User: What surface does this minibinder cover on bacterial squalene synthase HpnC?

Target: MVAEHIRTLIELPESPPSLAAARDLCLRLTRQHYENFTLISLLVPRRMRVHIAAVYAFCRTVDDIGDEAPGDRIALLDRFEEELQSAYSGTPRHPVIVALKQTIAEFDLPAAPFLKLTEANRIDQRVHRYAHF

Starting binder: RRRRRRRREEDEEEEEARRRDRAAAEKVSAFKQILDRMADRSEGDSEDEKRRMRAVFELMLVDQLRRRRR

In silico complex, binder last:
Amino acid sequence: MVAEHIRTLIELPESPPSLAAARDLCLRLTRQHYENFTLISLLVPRRMRVHIAAVYAFCRTVDDIGDEAPGDRIALLDRFEEELQSAYSGTPRHPVIVALKQTIAEFDLPAAPFLKLTEANRIDQRVHRYAHF
Amino acid sequence: RRRRRRRREEDEEEEEARRRDRAAAEKVSAFKQILDRMADRSEGDSEDEKRRMRAVFELMLVDQLRRRRR
Repeated sequence: MVAEHIRTLIELPESPPSLAAARDLCLRLTRQHYENFTLISLLVPRRMRVHIAAVYAFCRTVDDIGDEAPGDRIALLDRFEEELQSAYSGTPRHPVIVALKQTIAEFDLPAAPFLKLTEANRIDQRVHRYAHF
Repeated sequence: RRRRRRRREEDEEEEEARRRDRAAAEKVSAFKQILDRMADRSEGDSEDEKRRMRAVFELMLVDQLRRRRR
């Protein structure tokens, strides 16, 4: 069974989801980490929770592409990076990136650290490909 | 005995572990940059709220590191 956020990357929707639906997916992914969600609820102002969830969901999706995605994981990672770039210059369609776009705009977040996260995953995948012969 | 082959395999395993550790450190650094900027640019939040958010951010970093081990 392929998780929703990976299925949606494999087949991007024709039009973006609503911001509310995108944020709900991010919160659900964050809640799967029970300990972090409890601390978020206690220590993070309510208005900031959707933003932290979007960043966490991004990092989570990058890791899950490398660990769980079927098929060509590098190609999926490339597609997710294209979605990330659309958050700065266009109209993303993946719910995690739809939510992240709003967070990027609100806090003026640069692209470089997000791209470092995807590059670290890409490097890890290359090492695994060659180390198993 | 075949100790040379065994040592080469151990060296390769050590090198792969170092690459994983470096990739993890780069992820932590990037994640921290993002969350620090969010805390710093959070309008309307008190300094106490920003400190609490940073504490949560650090726990999320620890959780991210643990995911590499699973």

Advisor: It covers a largely helical, hydrophobic surface with charged borders. The binder's first helix lies across target V55, C59, F107, P113 and L117, its connecting loop meets target R47, and its second helix covers target L39, I40, L43 and I52. All structures and binding effects here are computed estimates, still needing confirmation by experiment.

User: Trial 1 mutates the binder with E16L, I34V and L35F. What happens?

Advisor: Binder E16 starts against target V127, I34 against V55, P113 and F114, and L35 against V55. Predicted affinity holds about level. L16 adds target Y130, F35 adds target I52 and V34 keeps the same partners, so extra contact alone seems insufficient. The start remains the incumbent, the best design so far, on which each trial builds.

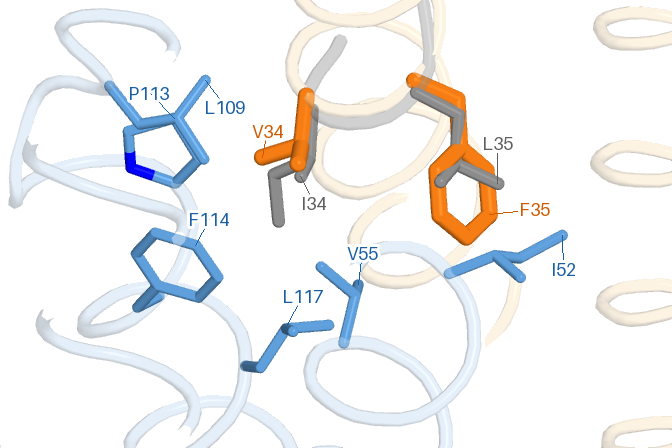
I34V and L35F are shown near target I52, V55 and F114, with old side chains gray, new ones orange and target residues blue. Throughout, dashed lines are the polar contacts of just the one model drawn; only those that persist from model to model count as bonds in the text.

User: What about E16A, R19I and R68M in trial 2?

Advisor: E16 and R19 both lean on target V127, while R68 has no steady partner. This is a better predicted binder and becomes the incumbent. I19 keeps that contact as A16 mostly withdraws. A branched hydrocarbon may suit the valine better than charged neighbors do, though no mutation is isolated.

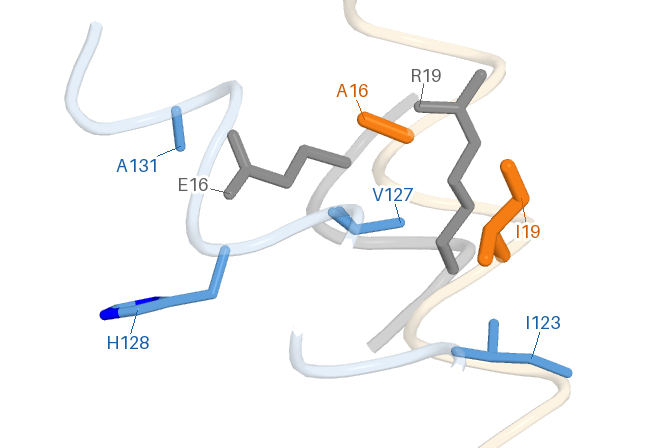
E16A and R19I appear beside target I123, V127 and A131.

User: And trial 3, R41F with F57W?

Advisor: R41 rests on target F107 and hydrogen-bonds to its backbone, and F57 touches target I52. Predicted affinity falls. Both new rings keep those neighbors, but phenylalanine cannot supply the hydrogen bond. That loss, or tryptophan's bulk, may be responsible.

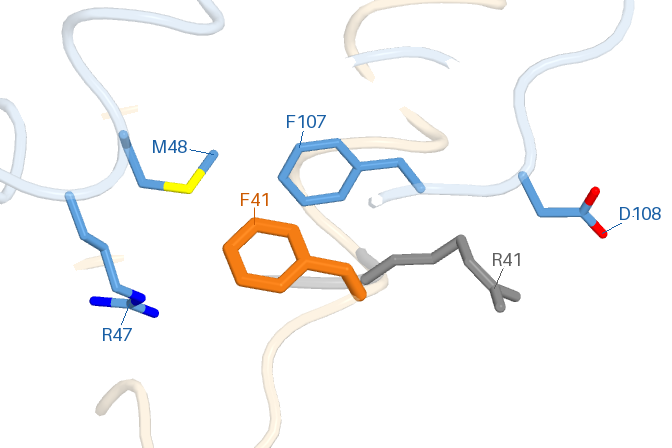
R41F is shown with target R47, F107 and D108.

User: How do R41H and R70M fare in trial 4?

Advisor: R41 has its bond to target F107, and R70 makes no lasting contact. The variant is a poorer predicted binder. H41 only grazes F107 and M70 stays unengaged, suggesting that histidine lacks arginine's useful reach.

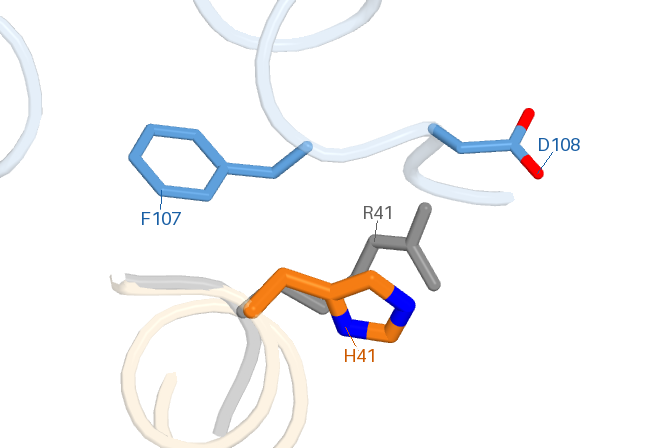
R41H is drawn beside target F107 and D108.

User: Trial 5 combines E43D, F57Y and R66V. What follows?

Advisor: E43 bonds through its backbone to target R47, F57 meets target I52, and R66 forms a salt bridge with target E35. Here predicted affinity falls. D43 and Y57 preserve their contacts, but V66 loses the bridge. That may be the cost, as may a tyrosine hydroxyl in nonpolar surroundings.

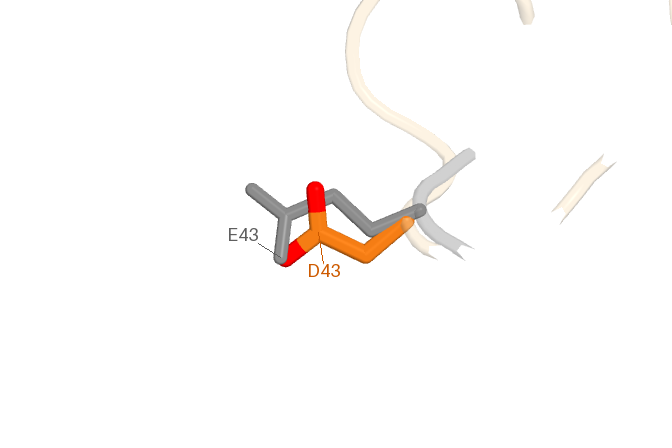
E43D is shown with no target residue close enough to draw.

User: What do E43L, E49W and V56E do in trial 6?

Advisor: E43 holds target R47, E49 skims target L43 and P45, and V56 nestles among target L39, L43 and V44. They give a poorer predicted binder. W49 gains nonpolar contacts and E56 hydrogen-bonds to target Y34, but L43 on the binder loses the backbone bond. Placing a carboxylate in a greasy patch probably costs more than it returns.

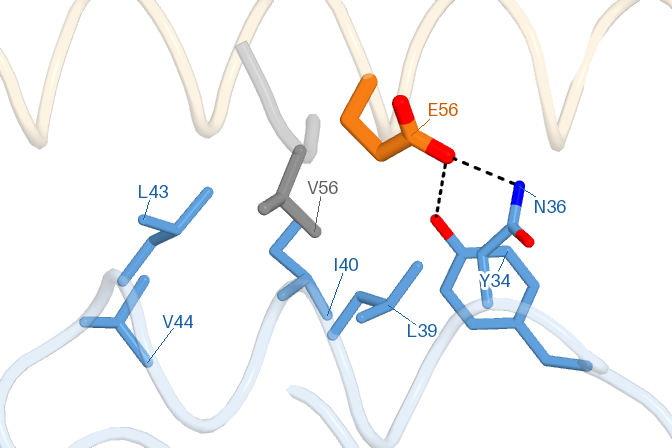
V56E sits among target Y34, I40, L43 and V44.

User: And A30I with M60I, in trial 7?

Advisor: A30 faces target P113 and L117. M60 touches target Y34, I52 and Y56, with a backbone hydrogen bond to Y34. Predicted affinity falls with this pair. I30 adds target K116, while I60 picks up target I40 but loses I52, Y56 and the bond. Methionine's flexible length may fit better than a branched chain.

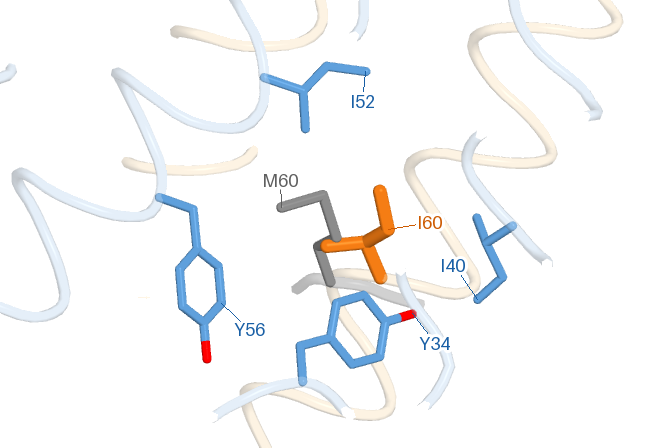
M60I is shown with target Y34, I40, I52 and Y56.

User: Trial 8 brings R20K, Q33E and D63E. How does it compare?

Advisor: R20 touches target V127, Q33 brushes target P113 and K116, and binder D63 lies on target Y34 near E35. Predicted affinity is essentially unchanged, and the incumbent stays. Binder E63 gains hydrogen bonds to target Y56 and the E35 backbone, but remains near E35's negative charge, which may limit their value.

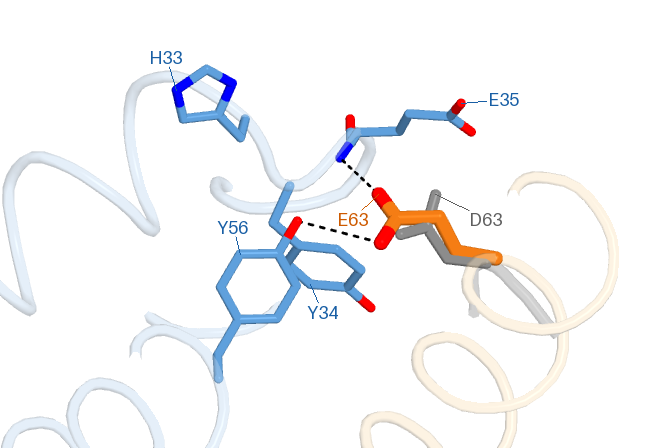
Binder D63E appears near target Y34, E35 and Y56.

User: What comes of F31L and V56A in trial 9?

Advisor: F31 covers target V55 and C59, and V56 meets target L39, L43 and V44. Predicted affinity rises, and both mutations carry forward. L31 touches its partners only lightly, A56 sits against target I40 and L43, and binder S42 gains a hydrogen bond to target R47. Smaller side chains may let the helices settle better, though their contributions cannot be separated.

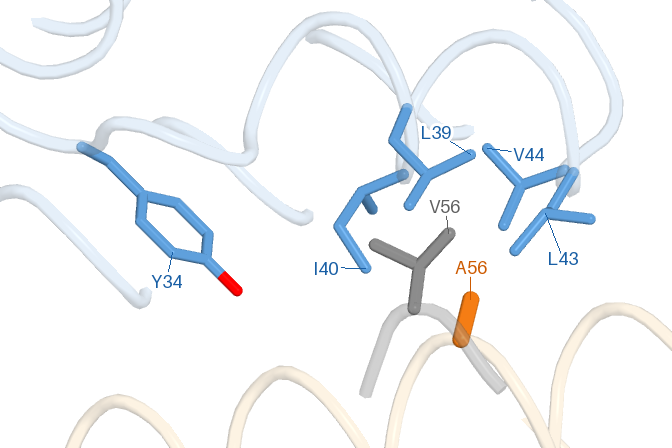
V56A is drawn with target L39, I40, L43 and V44.

User: How about trial 10, A56F and R67K?

Advisor: A56 contacts target I40 and L43, while R67 pairs with target D63, close to target R60. The result is a poorer predicted binder. F56 reaches target Y34, F37, I40, V44 and I52, yet binder L59 loses contacts and K67 trades the salt bridge for a hydrogen bond to target Y56. The large ring may wedge its helix away.

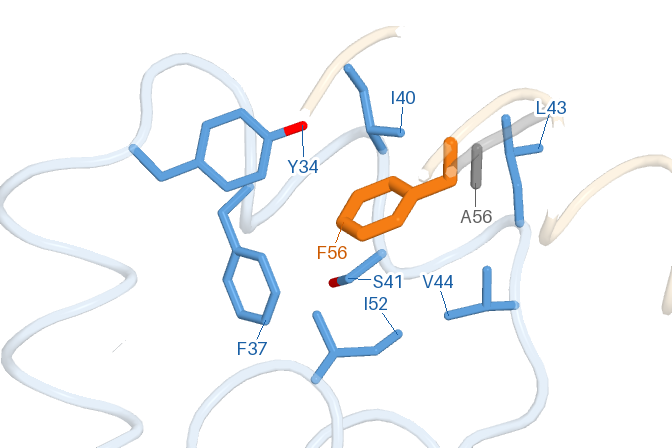
A56F is shown amid target Y34, F37, I40 and I52.

User: And M38L with M53S in trial 11?

Advisor: M38 spans target H51, V55, F107 and L109, and M53 covers target V44, P45 and M48. Predicted affinity hardly moves, so neither is kept. L38 touches target M48, F107 and L109, while S53 makes only faint contact. The contacts do not explain why this costs so little.

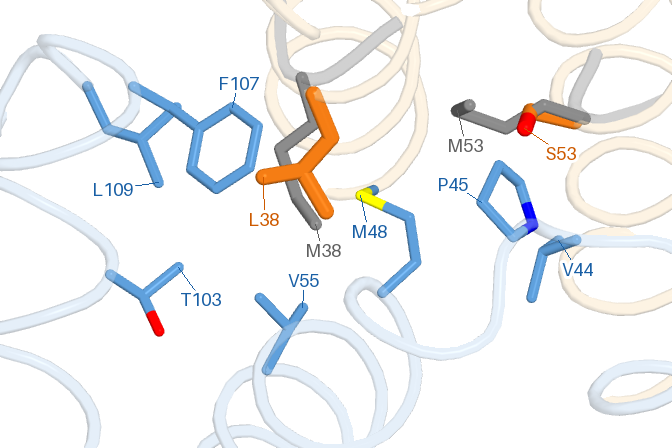
M38L and M53S appear with target V44, M48, F107 and L109.

User: Trial 12 pairs R20K with K27F. What is the effect?

Advisor: R20 leans on target V127. K27 forms salt bridges with target D63 and D124 and lies along L117 and A120. This makes a better predicted binder, the new incumbent. F27 gives up the bridges and contacts target C59, L117 and A120, while K20 just grazes target D124. Since R20K also appears in a neutral trial, the ring's fit to this nonpolar patch is the likelier cause.

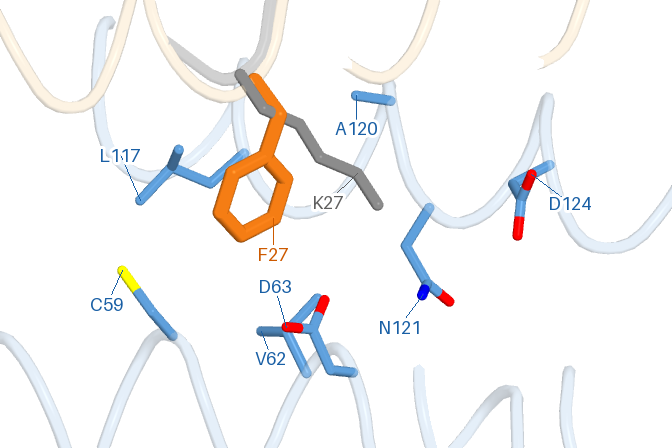
K27F is shown with target C59, D63, L117 and A120.

User: What happens with E12D, F57Q and R67G in trial 13?

Advisor: E12 has no steady partner, F57 rests on target I52, and R67 sits near the like charge of target R60. Predicted affinity falls sharply. None of the replacements holds a target contact. Losing the aromatic contact plausibly hurts, and glycine and aspartate may also destabilize the helices.

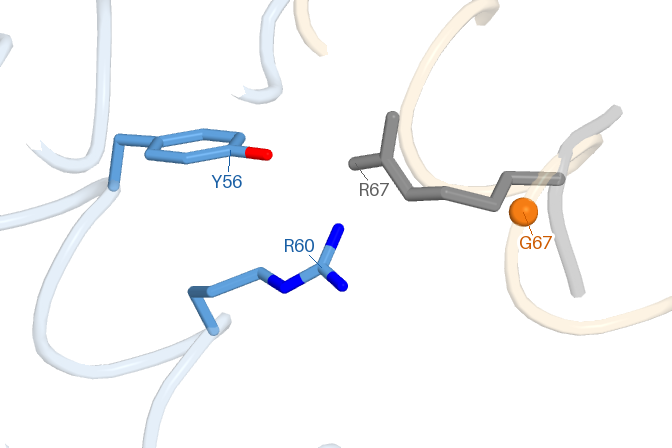
R67G is drawn near target Y56 and R60.

User: And trial 14, A30G with K50V?

Advisor: A30 fits against target P113, K116 and L117, whereas K50 makes no stable contact. The design is a poorer predicted binder. G30 scarcely reaches those residues and V50 remains unengaged. Both replacements favor helices less, which could add to the lost methyl contact.

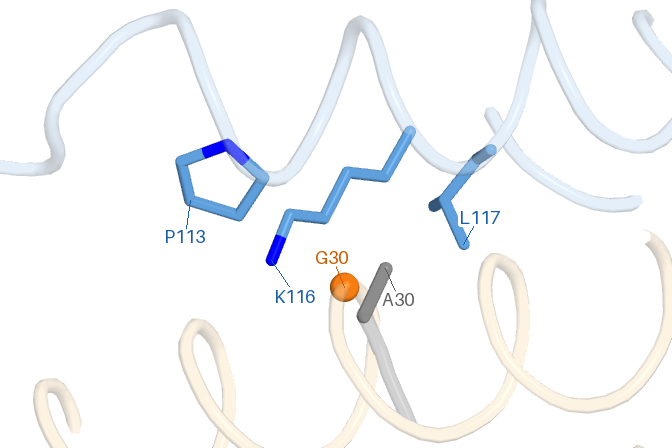
A30G faces target P113, K116 and L117.

User: What do R4F and Q33E give in trial 15?

Advisor: R4 has no regular partner, and Q33 lightly touches target P113 and K116. Predicted affinity stays about the same, leaving the incumbent in place. E33 forms a salt bridge with K116, but competition from water may make it worth little.

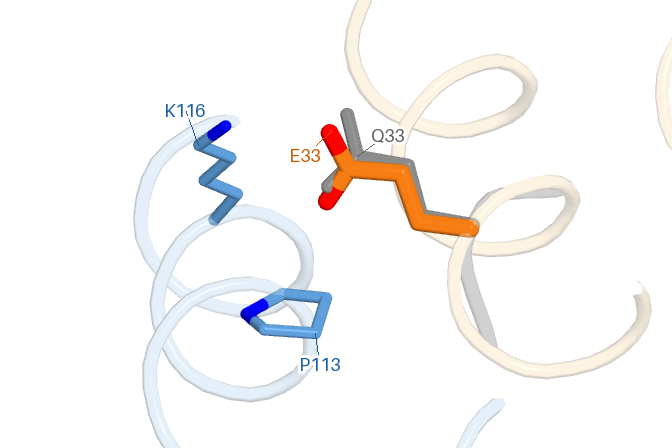
Q33E is shown beside target P113 and K116.

User: Trial 16 has E26V, A30G and M38L. How does it fare?

Advisor: E26 skims target I123, A30 meets target P113, K116 and L117, and M38 spans target H51, V55, F107 and L109. It is a comparable predicted binder and is not adopted. G30 and L38 shed contacts, but V26 gains target K116 and A120. That may compensate, or K50V may account for the earlier loss alongside A30G.

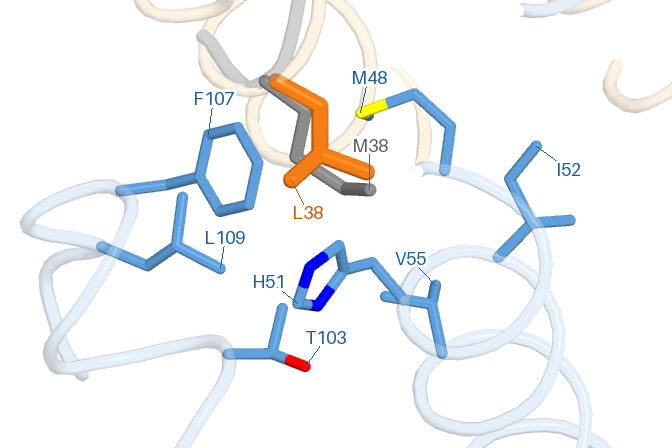
M38L appears among target H51, V55, F107 and L109.

User: What about E12D and L31N in trial 17?

Advisor: E12 lacks a steady contact, and L31 sits on target C59. Predicted affinity falls steeply. N31 only brushes target V55, C59 and L117, and binder Q64 loses its hydrogen bond to target D63. An amide probably suits this nonpolar spot badly. However, E12D, which here just grazes target Y130, occurs in both large drops and cannot be excluded.

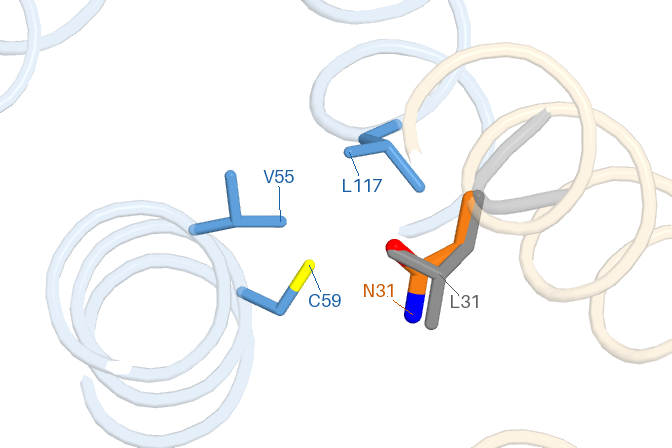
L31N is drawn with target V55, C59 and L117.

User: And F27D with D63E in trial 18?

Advisor: F27 covers target C59, L117 and A120, and binder D63 hydrogen-bonds to target Y34 and N36. This is a poorer predicted binder. D27 loses C59, and E63 loses both bonds. D63E appears earlier in a neutral trial, so a charge on the hydrophobic patch near target D63 is the stronger suspect.

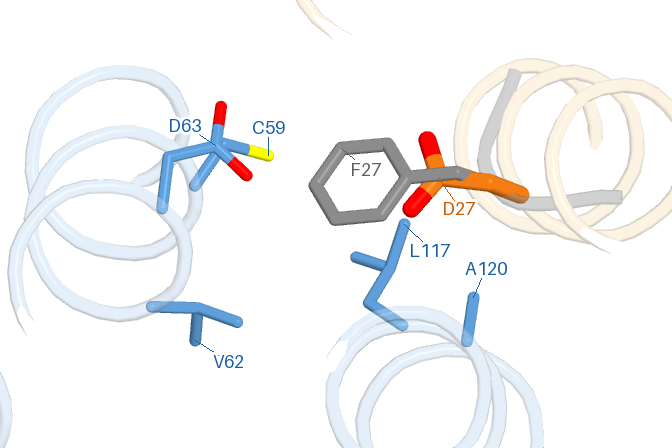
F27D is shown near target C59, D63, L117 and A120.

User: Which design is best overall?

Advisor: The incumbent from trial 12, carrying E16A, R19I, R20K, K27F, F31L, V56A and R68M, is a far better predicted binder than the start, with a confidently modelled interface.

Final binder: RRRRRRRREEDEEEEAARIKDRAAAEFVSALKQILDRMADRSEGDSEDEKRRMRAAFELMLVDQLRRMRR

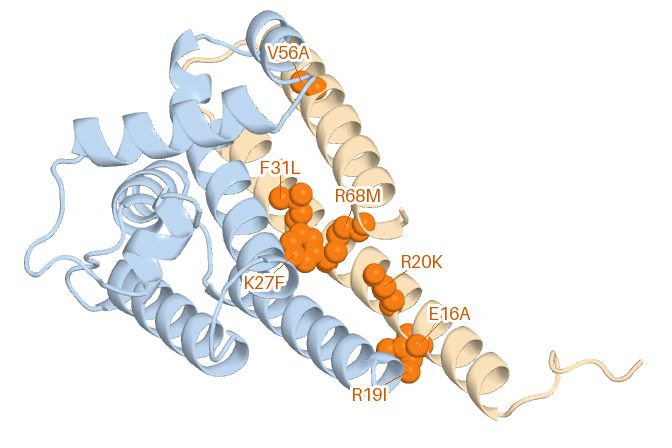
The whole final complex shows the target in pale blue and the binder in pale orange, with side chains that differ from the start as orange spheres.

User: What does this target want from a binder?

Advisor: The predictions favor a hydrophobic face with well-matched sizes, although grouped mutations leave individual roles uncertain. On the binder's first helix, that means isoleucine at 19 against target V127, an aromatic ring at 27 over target C59, L117 and A120, alanine at 30 and leucine at 31. Positions 34 and 38 appear to accept similar nonpolar residues. On the second helix, they favor a small residue at 56, phenylalanine at 57 against target I52, and flexible methionine at 60. At the border, they favor arginine at 41 beside target F107 and a loop that bonds to target R47.

The predictions argue against negative or neutral polar groups at binder 27, 31, 56 and 57, bulk at 56, and probably helix-weakening mutations. Added contacts or salt bridges alone do not reliably raise predicted affinity.